# Substitutions in a minibinder against a HEAT repeat protein

The target was a HEAT repeat domain-containing protein from the Cyanobacteriota/Melainabacteria group.

Target sequence: MSDYQSSFQSITDLIQGTAQSLKSKFDSFTFKLLVNGLKHEDYEAVVTSIEQLAKEKNPMAIPPLFFVYKAHPIVKAREKAWKAIEIIGDKAEVEKLTEGKETEDAVKALIQHYGNFKRN

Starting binder: MNFFKKFFFDFKDDKKMRIFAKVFKKLTKSAKADNLPTEWKKFRKSDEYRELEKELSDFSEDEKELILRQLKLMLKEYLRKKKKQ

Co-folded model of the target and the binder:
Amino acid sequence: MSDYQSSFQSITDLIQGTAQSLKSKFDSFTFKLLVNGLKHEDYEAVVTSIEQLAKEKNPMAIPPLFFVYKAHPIVKAREKAWKAIEIIGDKAEVEKLTEGKETEDAVKALIQHYGNFKRN
Amino acid sequence: MNFFKKFFFDFKDDKKMRIFAKVFKKLTKSAKADNLPTEWKKFRKSDEYRELEKELSDFSEDEKELILRQLKLMLKEYLRKKKKQ
């Protein structure tokens, strides 16, 4: 397993574990399918998944997209993930929440922020 | 890690995800690495496709297209990995 797939698996586990109390926000089949799509080794498949997530505008996609932005081996995939975050959410807010943090800690902060109570 | 675990382990308790995984597994048994477009067309006419479409009947056409696109991308990646073995 490549370093990216192994690291992304850890983020997926974190999303599932941290979001146990927020399970209803992660229950969409299509959201789960698209997040899994970010695990593709093929560049075009990852980009397709990023674009589909951006179109859905589900803020819960921001944590896994941020991981793609920080960790994907292909520069263009990282760029597209950041653009998807800009489409879905607030770029400045994401930058503030993640500033100075290691990638895993940044993703935890994003999960806490976008997976919580602001949605009623 | 097993290819199927990569895509299905995290969401295995979702009924639609289990059905999706079952359809994908059946599709991988019949598809040939050197002819993805032909195998995809065969899939669209198959009983496996009809089973999946039935389970997705409550989704919009845009959502169904999204789901089928993901299935095709997963098949493409699976066959590429199988060919490298």
């Amino acid at each position: 397993m490549s370093d990216y797939q192994s690291s992304f698996q850890s983020i997926t586990d974190l999303i599932q574990g941290t979001a146990q109390s927020l399970k209803s926000k992660f229950d969409s089949f299509t959201f789960k399918l698209l997040v899994n799509g970010l695990k593709h080794e093929d560049y075009e498949a990852v980009v397709t998944s990023i674009e589909q997530l951006a179109k859905e505008k589900n803020p819960m996609a921001i944590p896994p997209l941020f991981f793609v932005y920080k960790a994907h081996p292909i520069v263009k995939a990282r760029e597209k993930a950041w653009k998807a975050i800009e489409i879905i959410g607030d770029k400045a807010e994401v930058e503030k929440l993640t500033e100075g943090k290691e990638t895993e800690d940044a993703v935890k902060a994003l999960i806490q922020h976008y997976g919580n109570f602001k949605r009623n | 890690m097993n290819f199927f675990k990569k895509f299905f382990f995290d969401f295995k308790d979702d009924k639609k995800m289990r059905i999706f995984a079952k359809v994908f597994k059946k599709l991988t048994k019949s598809a040939k690495a050197d002819n993805l477009p032909t195998e995809w067309k065969k899939f669209r006419k198959s009983d496996e496709y009809r089973e999946l479409e039935k389970e997705l009947s409550d989704f919009s056409e845009d959502e169904k297209e999204l789901i089928l696109r993901q299935l095709k991308l997963m098949l493409k990646e699976y066959l590429r990995k199988k060919k490298k073995q």

All structures and outcomes were computed, not measured in an assay.

## 1. K6Q/M17E/I67V/Q70M

Binder Lys6 contacted target Lys39, Met17 and Ile67 lay against target Phe29 and Leu33, and Gln70 hydrogen-bonded to target Ser49 and Gln52. The variant was predicted to bind better than the starting binder and became the working design. Glu17 formed a salt bridge with target Lys32, Met70 rested against target Leu33 and Thr48, and Gln6 and Val67 kept similar partners. Charge pairing and nonpolar packing may both have helped, but no substitution was isolated.

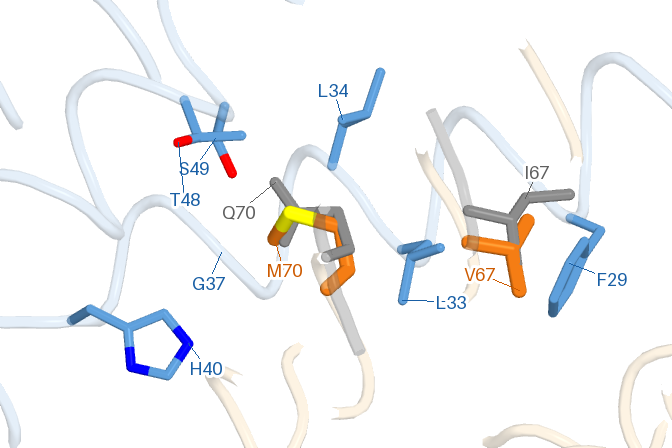
Q70M and I67V near target Phe29, Leu33, Thr48 and Ser49, with old side chains gray, new ones orange and target residues blue. The close-ups each come from a single predicted structure, whose polar contacts are dashed; the text counts only contacts that most of the models share.

## 2. F7W/R69K

Binder loop residue Phe7 touched target Asn36, while Arg69 in helix 4 paired with target Glu44 and hydrogen-bonded to Thr48. Predicted recognition of the target continued essentially unaltered, and the variant was set aside. Trp7 reached target Lys39 and His40, whereas Lys69 kept only packing against Thr48. The changes may have offset each other or mattered little.

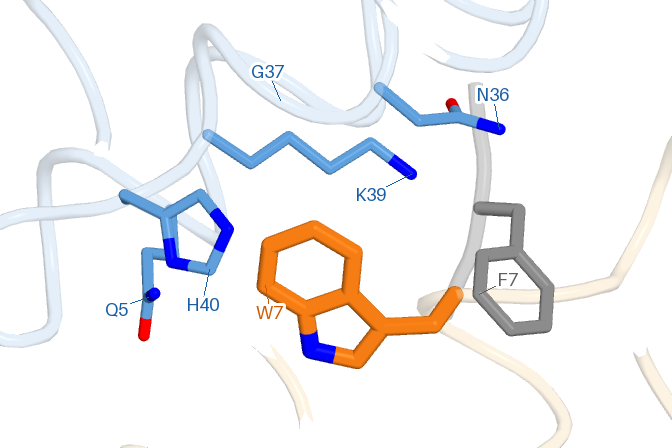
F7W beside target Asn36, Lys39 and His40.

## 3. F11L/F20N

Binder Phe11 lay against target Lys32 and Leu33, and Phe20 in helix 1 against target Phe29 and Leu33. The computed effect on binding was a large reduction, and the variant was discarded. No reliable pose emerged. Replacing these rings with a smaller aliphatic group and a polar amide probably uncovered the hydrophobic patch, though either substitution could have dominated.

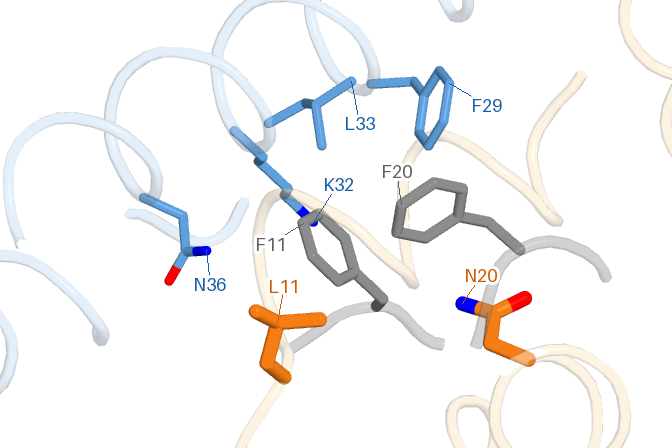
F11L and F20N, laid onto the earlier design's pose, near target Phe29, Lys32 and Leu33.

## 4. D14S/L56M/V67A/R69A

Binder Asp14 had no consistent partner, Leu56 grazed target Phe29, Val67 contacted target Phe29 and Leu33, and Arg69 engaged target Glu44 and Thr48. The substitutions were expected to lower affinity sharply and were not kept. The binder could not be placed with confidence. Truncating two helix 4 contact residues to alanine was a plausible but unisolated cause.

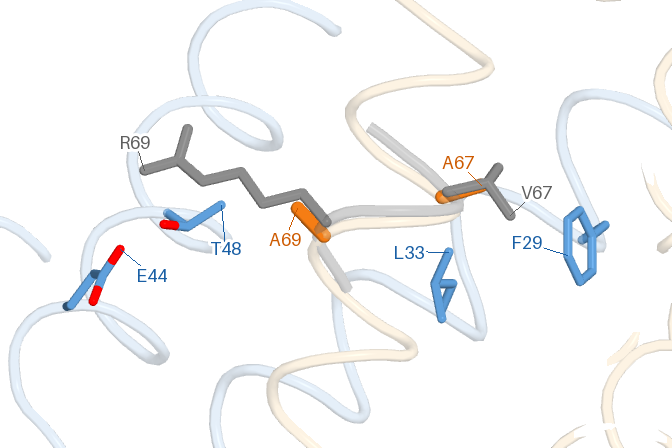
V67A and R69A, laid onto the earlier design's pose, near target Phe29, Leu33, Glu44 and Thr48.

## 5. M74D/E77L

In helix 4, binder Met74 brushed target Leu33, Asn36 and His40, and Glu77 hydrogen-bonded to target Gln5 and His40. The variant likely ranked alongside the working design, which was retained. Asp74 hydrogen-bonded to target His40, and Leu77 lay against His40 and Asp42. Moving the acidic group may have preserved an equivalent interaction with the histidine.

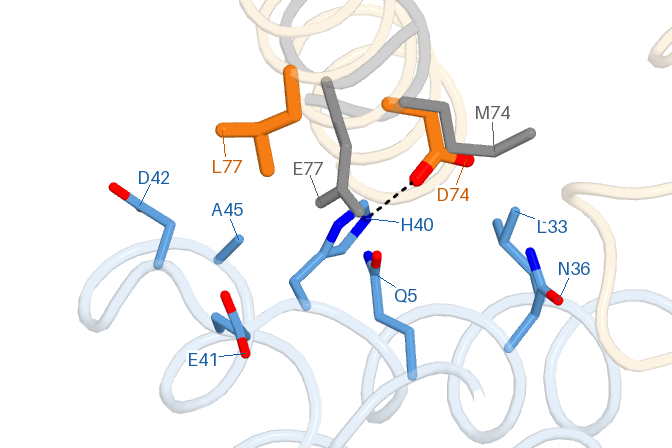
E77L and M74D around target Gln5, His40 and Asp42.

## 6. Q6K/D10T/M70L/K76M

Binder Gln6 made a backbone hydrogen bond to target Lys39, Asp10 bonded to target Gln16 and Lys32, Met70 contacted target Leu33 and Thr48, and Lys76 skimmed target Glu44. Modelled recognition deteriorated greatly, so the variant was dropped. Without a dependable pose, the cause remained uncertain. Branched leucine may have fitted less well than flexible methionine, or the loop may have needed Asp10.

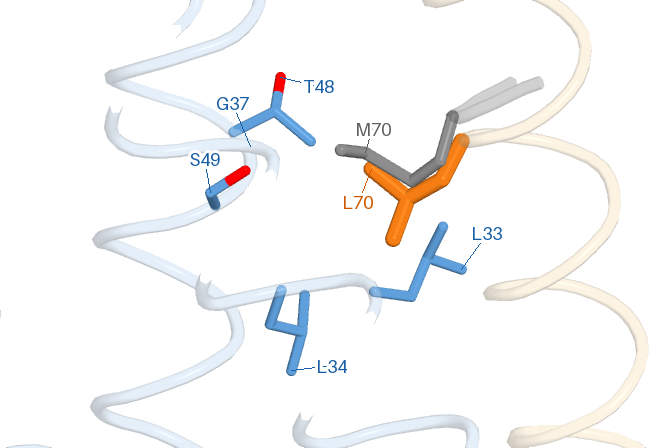
M70L near target Leu33, Leu34 and Thr48.

## 7. L73V/K81L

Binder Leu73 rested on target Glu44 and Ala45, and Lys81, near the end of helix 4, hydrogen-bonded to target Gln5. The predicted effect was weaker binding, and neither substitution was kept. Val73 touched target His40 and Ala45, while Leu81 had no lasting contact. The lost hydrogen bond, or valine's shorter reach and lower helix propensity, could have been responsible.

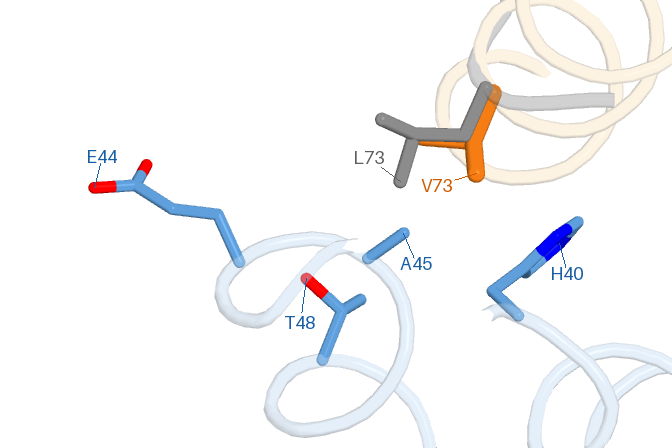
L73V near target His40, Glu44 and Ala45.

## 8. D13E/K81R

Binder loop residue Asp13 formed a salt bridge with target Lys32, and Lys81 bonded to target Gln5. The pair was expected to leave affinity intact and was not adopted. Glu13 only grazed Lys32, Arg81 kept the Gln5 bond, and binder Lys76 gained a salt bridge with target Glu44. Conserving both charges probably limited the effect.

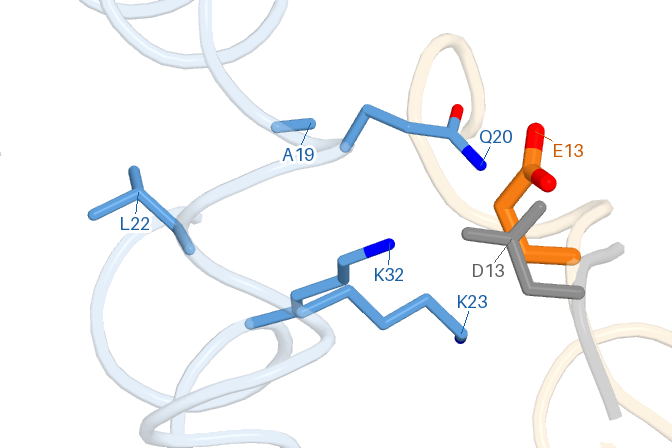
D13E near target Lys23 and Lys32.

## 9. E17H/M70H

Binder Glu17 paired with target Lys32, and Met70 sat against target Leu33 and Thr48. The variant was predicted to rank far below the working design and was discarded. His17 hydrogen-bonded to the backbone of target Phe29, but the salt bridges from binder positions 13 and 17 to Lys32 disappeared. His70 additionally touched target Leu34 and Ser49. Lost charge pairing or a polar ring among leucines may have outweighed the new contacts.

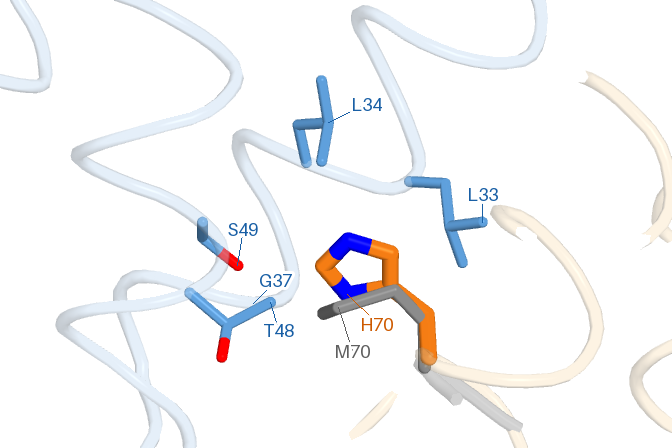
M70H near target Leu33, Leu34, Thr48 and Ser49.

## 10. F9Y/E17M/M70Q/E77D

Binder Phe9 contacted target Lys32 and Val35, Glu17 paired with Lys32, Met70 touched target Leu33 and Thr48, and Glu77 bonded to target Gln5 and His40. Computed recognition deteriorated markedly, and the variant was dropped. The pose shifted, Tyr9 disengaged and Asp77 lost its hydrogen bonds. Met17 and Gln70 restored the starting residues: Gln70 bonded to target Ser49 again, while the Lys32 salt bridges vanished. This fitted a preference for Glu17 or Met70 without establishing either.

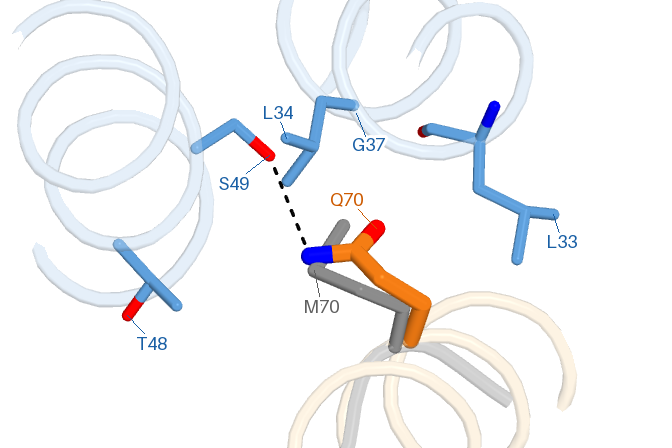
M70Q near target Leu33, Thr48 and Ser49.

## 11. F8N/V67L

Binder Phe8 lay against target Phe8, Thr12, Val35 and Asn36, and Val67 against target Phe29 and Leu33. The modelled effect on binding was a reduction, so the working design stood. Asn8 only brushed target Gln9, and Leu67 lost contact with Leu33. Either the loop's displacement or a poorer fit of leucine at position 67 could have contributed.

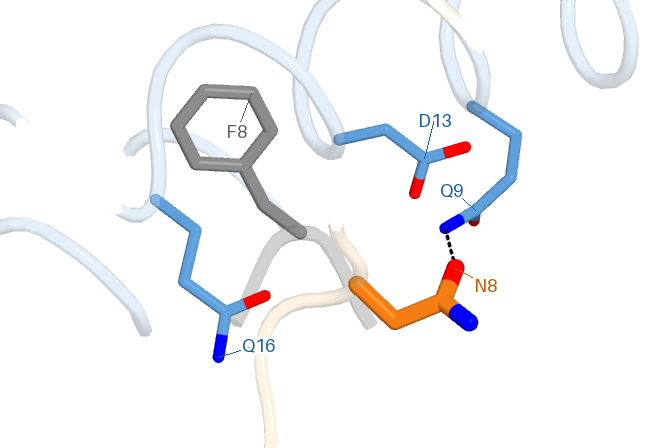
F8N near target Gln9, Asp13 and Gln16, with the old binder laid onto the new pose.

## 12. F9L/D14M

In the binder's N-terminal loop, Phe9 touched target Lys32 and Val35, and Asp14 lacked a stable partner. Affinity was expected to remain about the same, and the variant was set aside. Leu9 kept both contacts, reached target Thr12 and Gln16, and made a backbone hydrogen bond to target Asn36. Met14 stayed unengaged. An aliphatic side chain apparently sufficed at position 9.

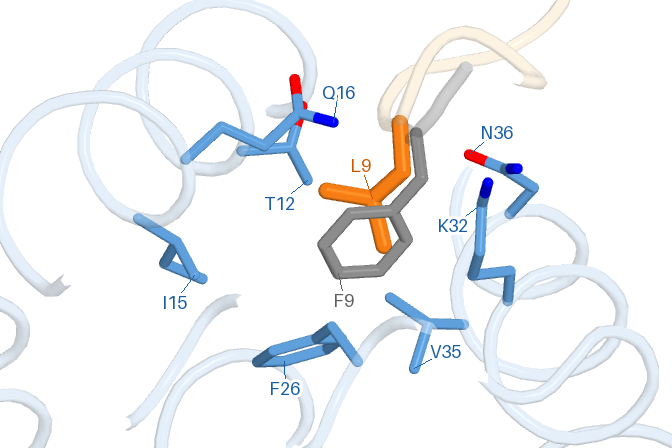
F9L among target Thr12, Gln16, Lys32, Val35 and Asn36.

## 13. F8A/E77D

Binder Phe8 covered target Phe8, Thr12, Val35 and Asn36, while Glu77 bonded to target Gln5 and His40. The variant was predicted to rank level with the working design and did not replace it. Ala8 made backbone hydrogen bonds to target Gln9, Thr12 and Asn36, and Asp77 kept the His40 bond. The ring thus seemed dispensable, casting more suspicion on V67L in variant 11, although asparagine might have behaved differently from alanine.

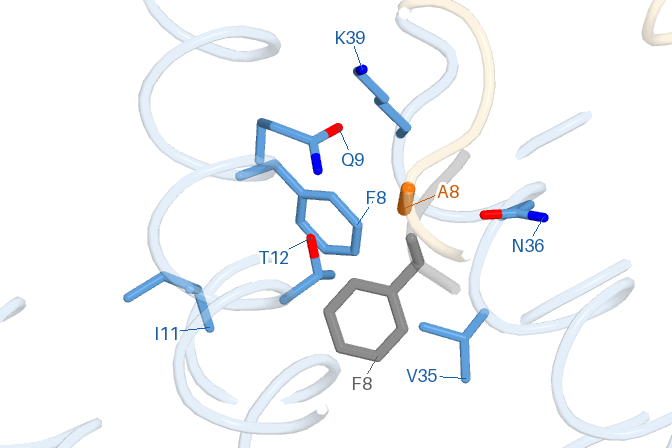
F8A near target Phe8, Gln9, Thr12 and Asn36.

## 14. D13E/R80Y

Binder Asp13 and Arg80 formed salt bridges with target Lys32 and Asp42, respectively. Predicted recognition was essentially unchanged, and neither substitution was carried forward. Glu13 again made only glancing contact with Lys32, and Tyr80 found no steady partner. Both bridges apparently contributed little, perhaps because water competes for charges at an interface's edge.

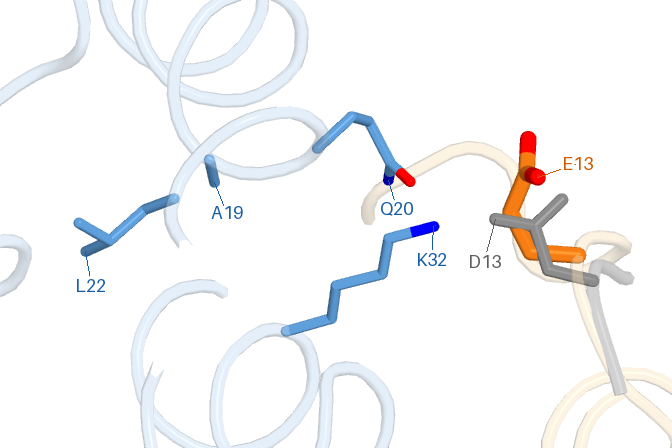
D13E near target Gln20 and Lys32.

## 15. E63R/M74Y

In helix 4, binder Glu63 had no consistent target contact, and Met74 only grazed target Leu33, Asn36 and His40. The computed effect on binding was an improvement, and the variant became the working design. Arg63 hydrogen-bonded to target Thr30 and paired with target Glu56. Tyr74 settled against target Leu33, Asn36, Gly37 and His40, hydrogen-bonding to the backbone of Leu33 and Gly37. The charge reversal plausibly suited Glu56, and glycine likely left room for the ring, but their contributions were not separated.

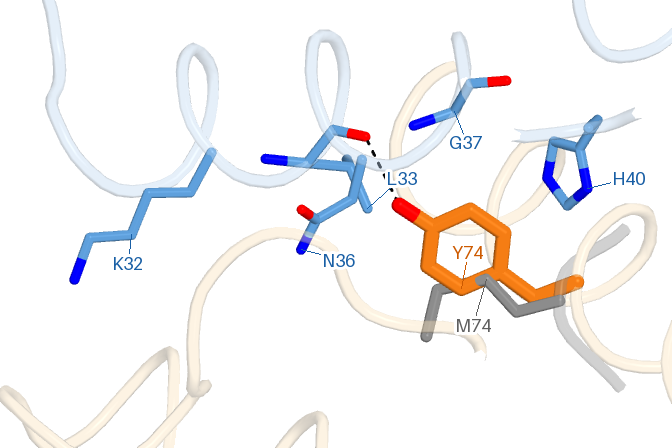
M74Y against target Leu33, Asn36, Gly37 and His40.

## 16. K5E/F8G/F9K/R69K

Binder Lys5 made a backbone hydrogen bond to target Lys39, Phe8 and Phe9 spread across target Thr12, Ile15, Val35 and Asn36, and Arg69 engaged target Glu44 and Thr48. The substitutions were expected to leave affinity intact and were not adopted. Glu5, Gly8 and Lys9 all disengaged, while binder Gln6 and Asp10 found target Gln9. Lys69 again kept only packing against Thr48. The early loop's extensive contacts therefore seemed replaceable, as did the Arg69 salt bridge.

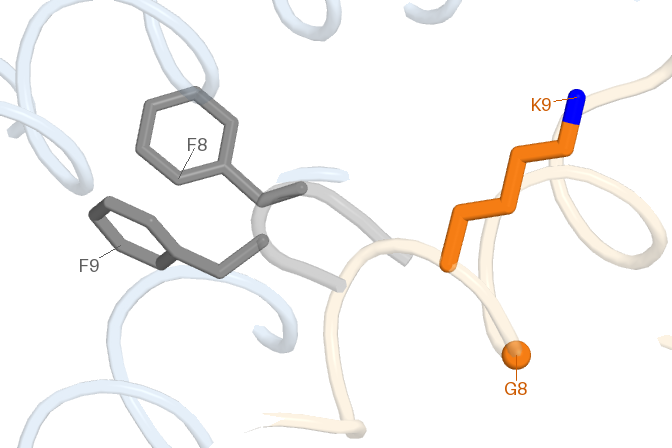
F9K and F8G, with the old binder laid onto the new pose and no target residue close enough to be drawn.

## 17. E39V/F59Y

Binder Glu39 in helix 2 made no steady target contact, and Phe59, in a loop, lay against target Asp27 and Phe29. The variant likely ranked alongside the working design, which was kept. Val39 remained unengaged, and Tyr59 preserved the packing while hydrogen-bonding to target Asp27 and Thr30. Those bonds may merely have replaced bonds to water.

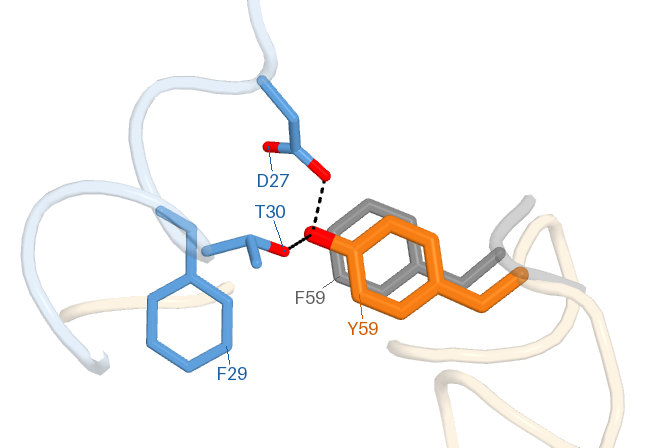
F59Y near target Asp27, Phe29 and Thr30.

## Final design and target preferences

The best design was variant 15, which carried K6Q/M17E/E63R/I67V/Q70M/M74Y and was predicted, with a confident interface, to bind far better than the starting binder.

Final binder: MNFFKQFFFDFKDDKKERIFAKVFKKLTKSAKADNLPTEWKKFRKSDEYRELEKELSDFSEDRKELVLRMLKLYLKEYLRKKKKQ

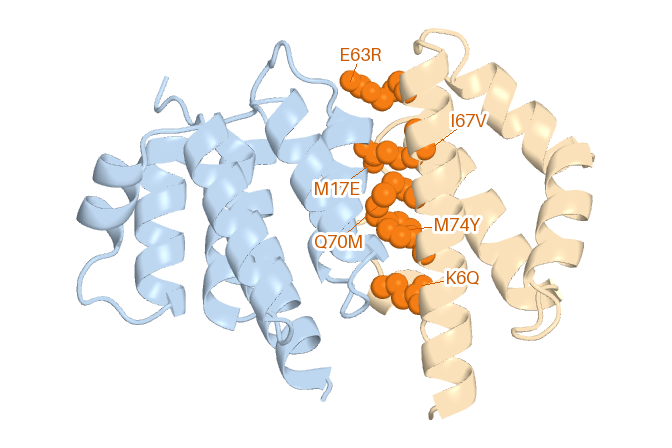
The final complex, with the target pale blue, the binder pale orange and side chains that differ from the start as orange spheres.

The predictions favored hydrophobic cover over target Phe29, Leu33 and Leu34, supplied by binder Phe11, Phe20, Phe59, Leu66, Val67 and Met70, with Leu73 extending it to target Ala45 and Thr48. Around this core they favored an acid at binder position 17 facing target Lys32, a long basic side chain at 63 facing target Thr30 and Glu56, and tyrosine at 74 reaching the target backbone at Leu33 and Gly37. Because substitutions came in groups, these preferences remained inferences.

Binder positions 5, 7 to 9, 14, 77 and 80 tolerated varied side chains in at least some combinations, and extra contacts there brought no predicted gain. The predictions argued against shrinking Phe11 and Phe20 together, and against combinations that put alanine or leucine at 67, replaced Met70 with leucine or a polar residue, removed the charge at 17, or shortened Leu73 while making position 81 nonpolar.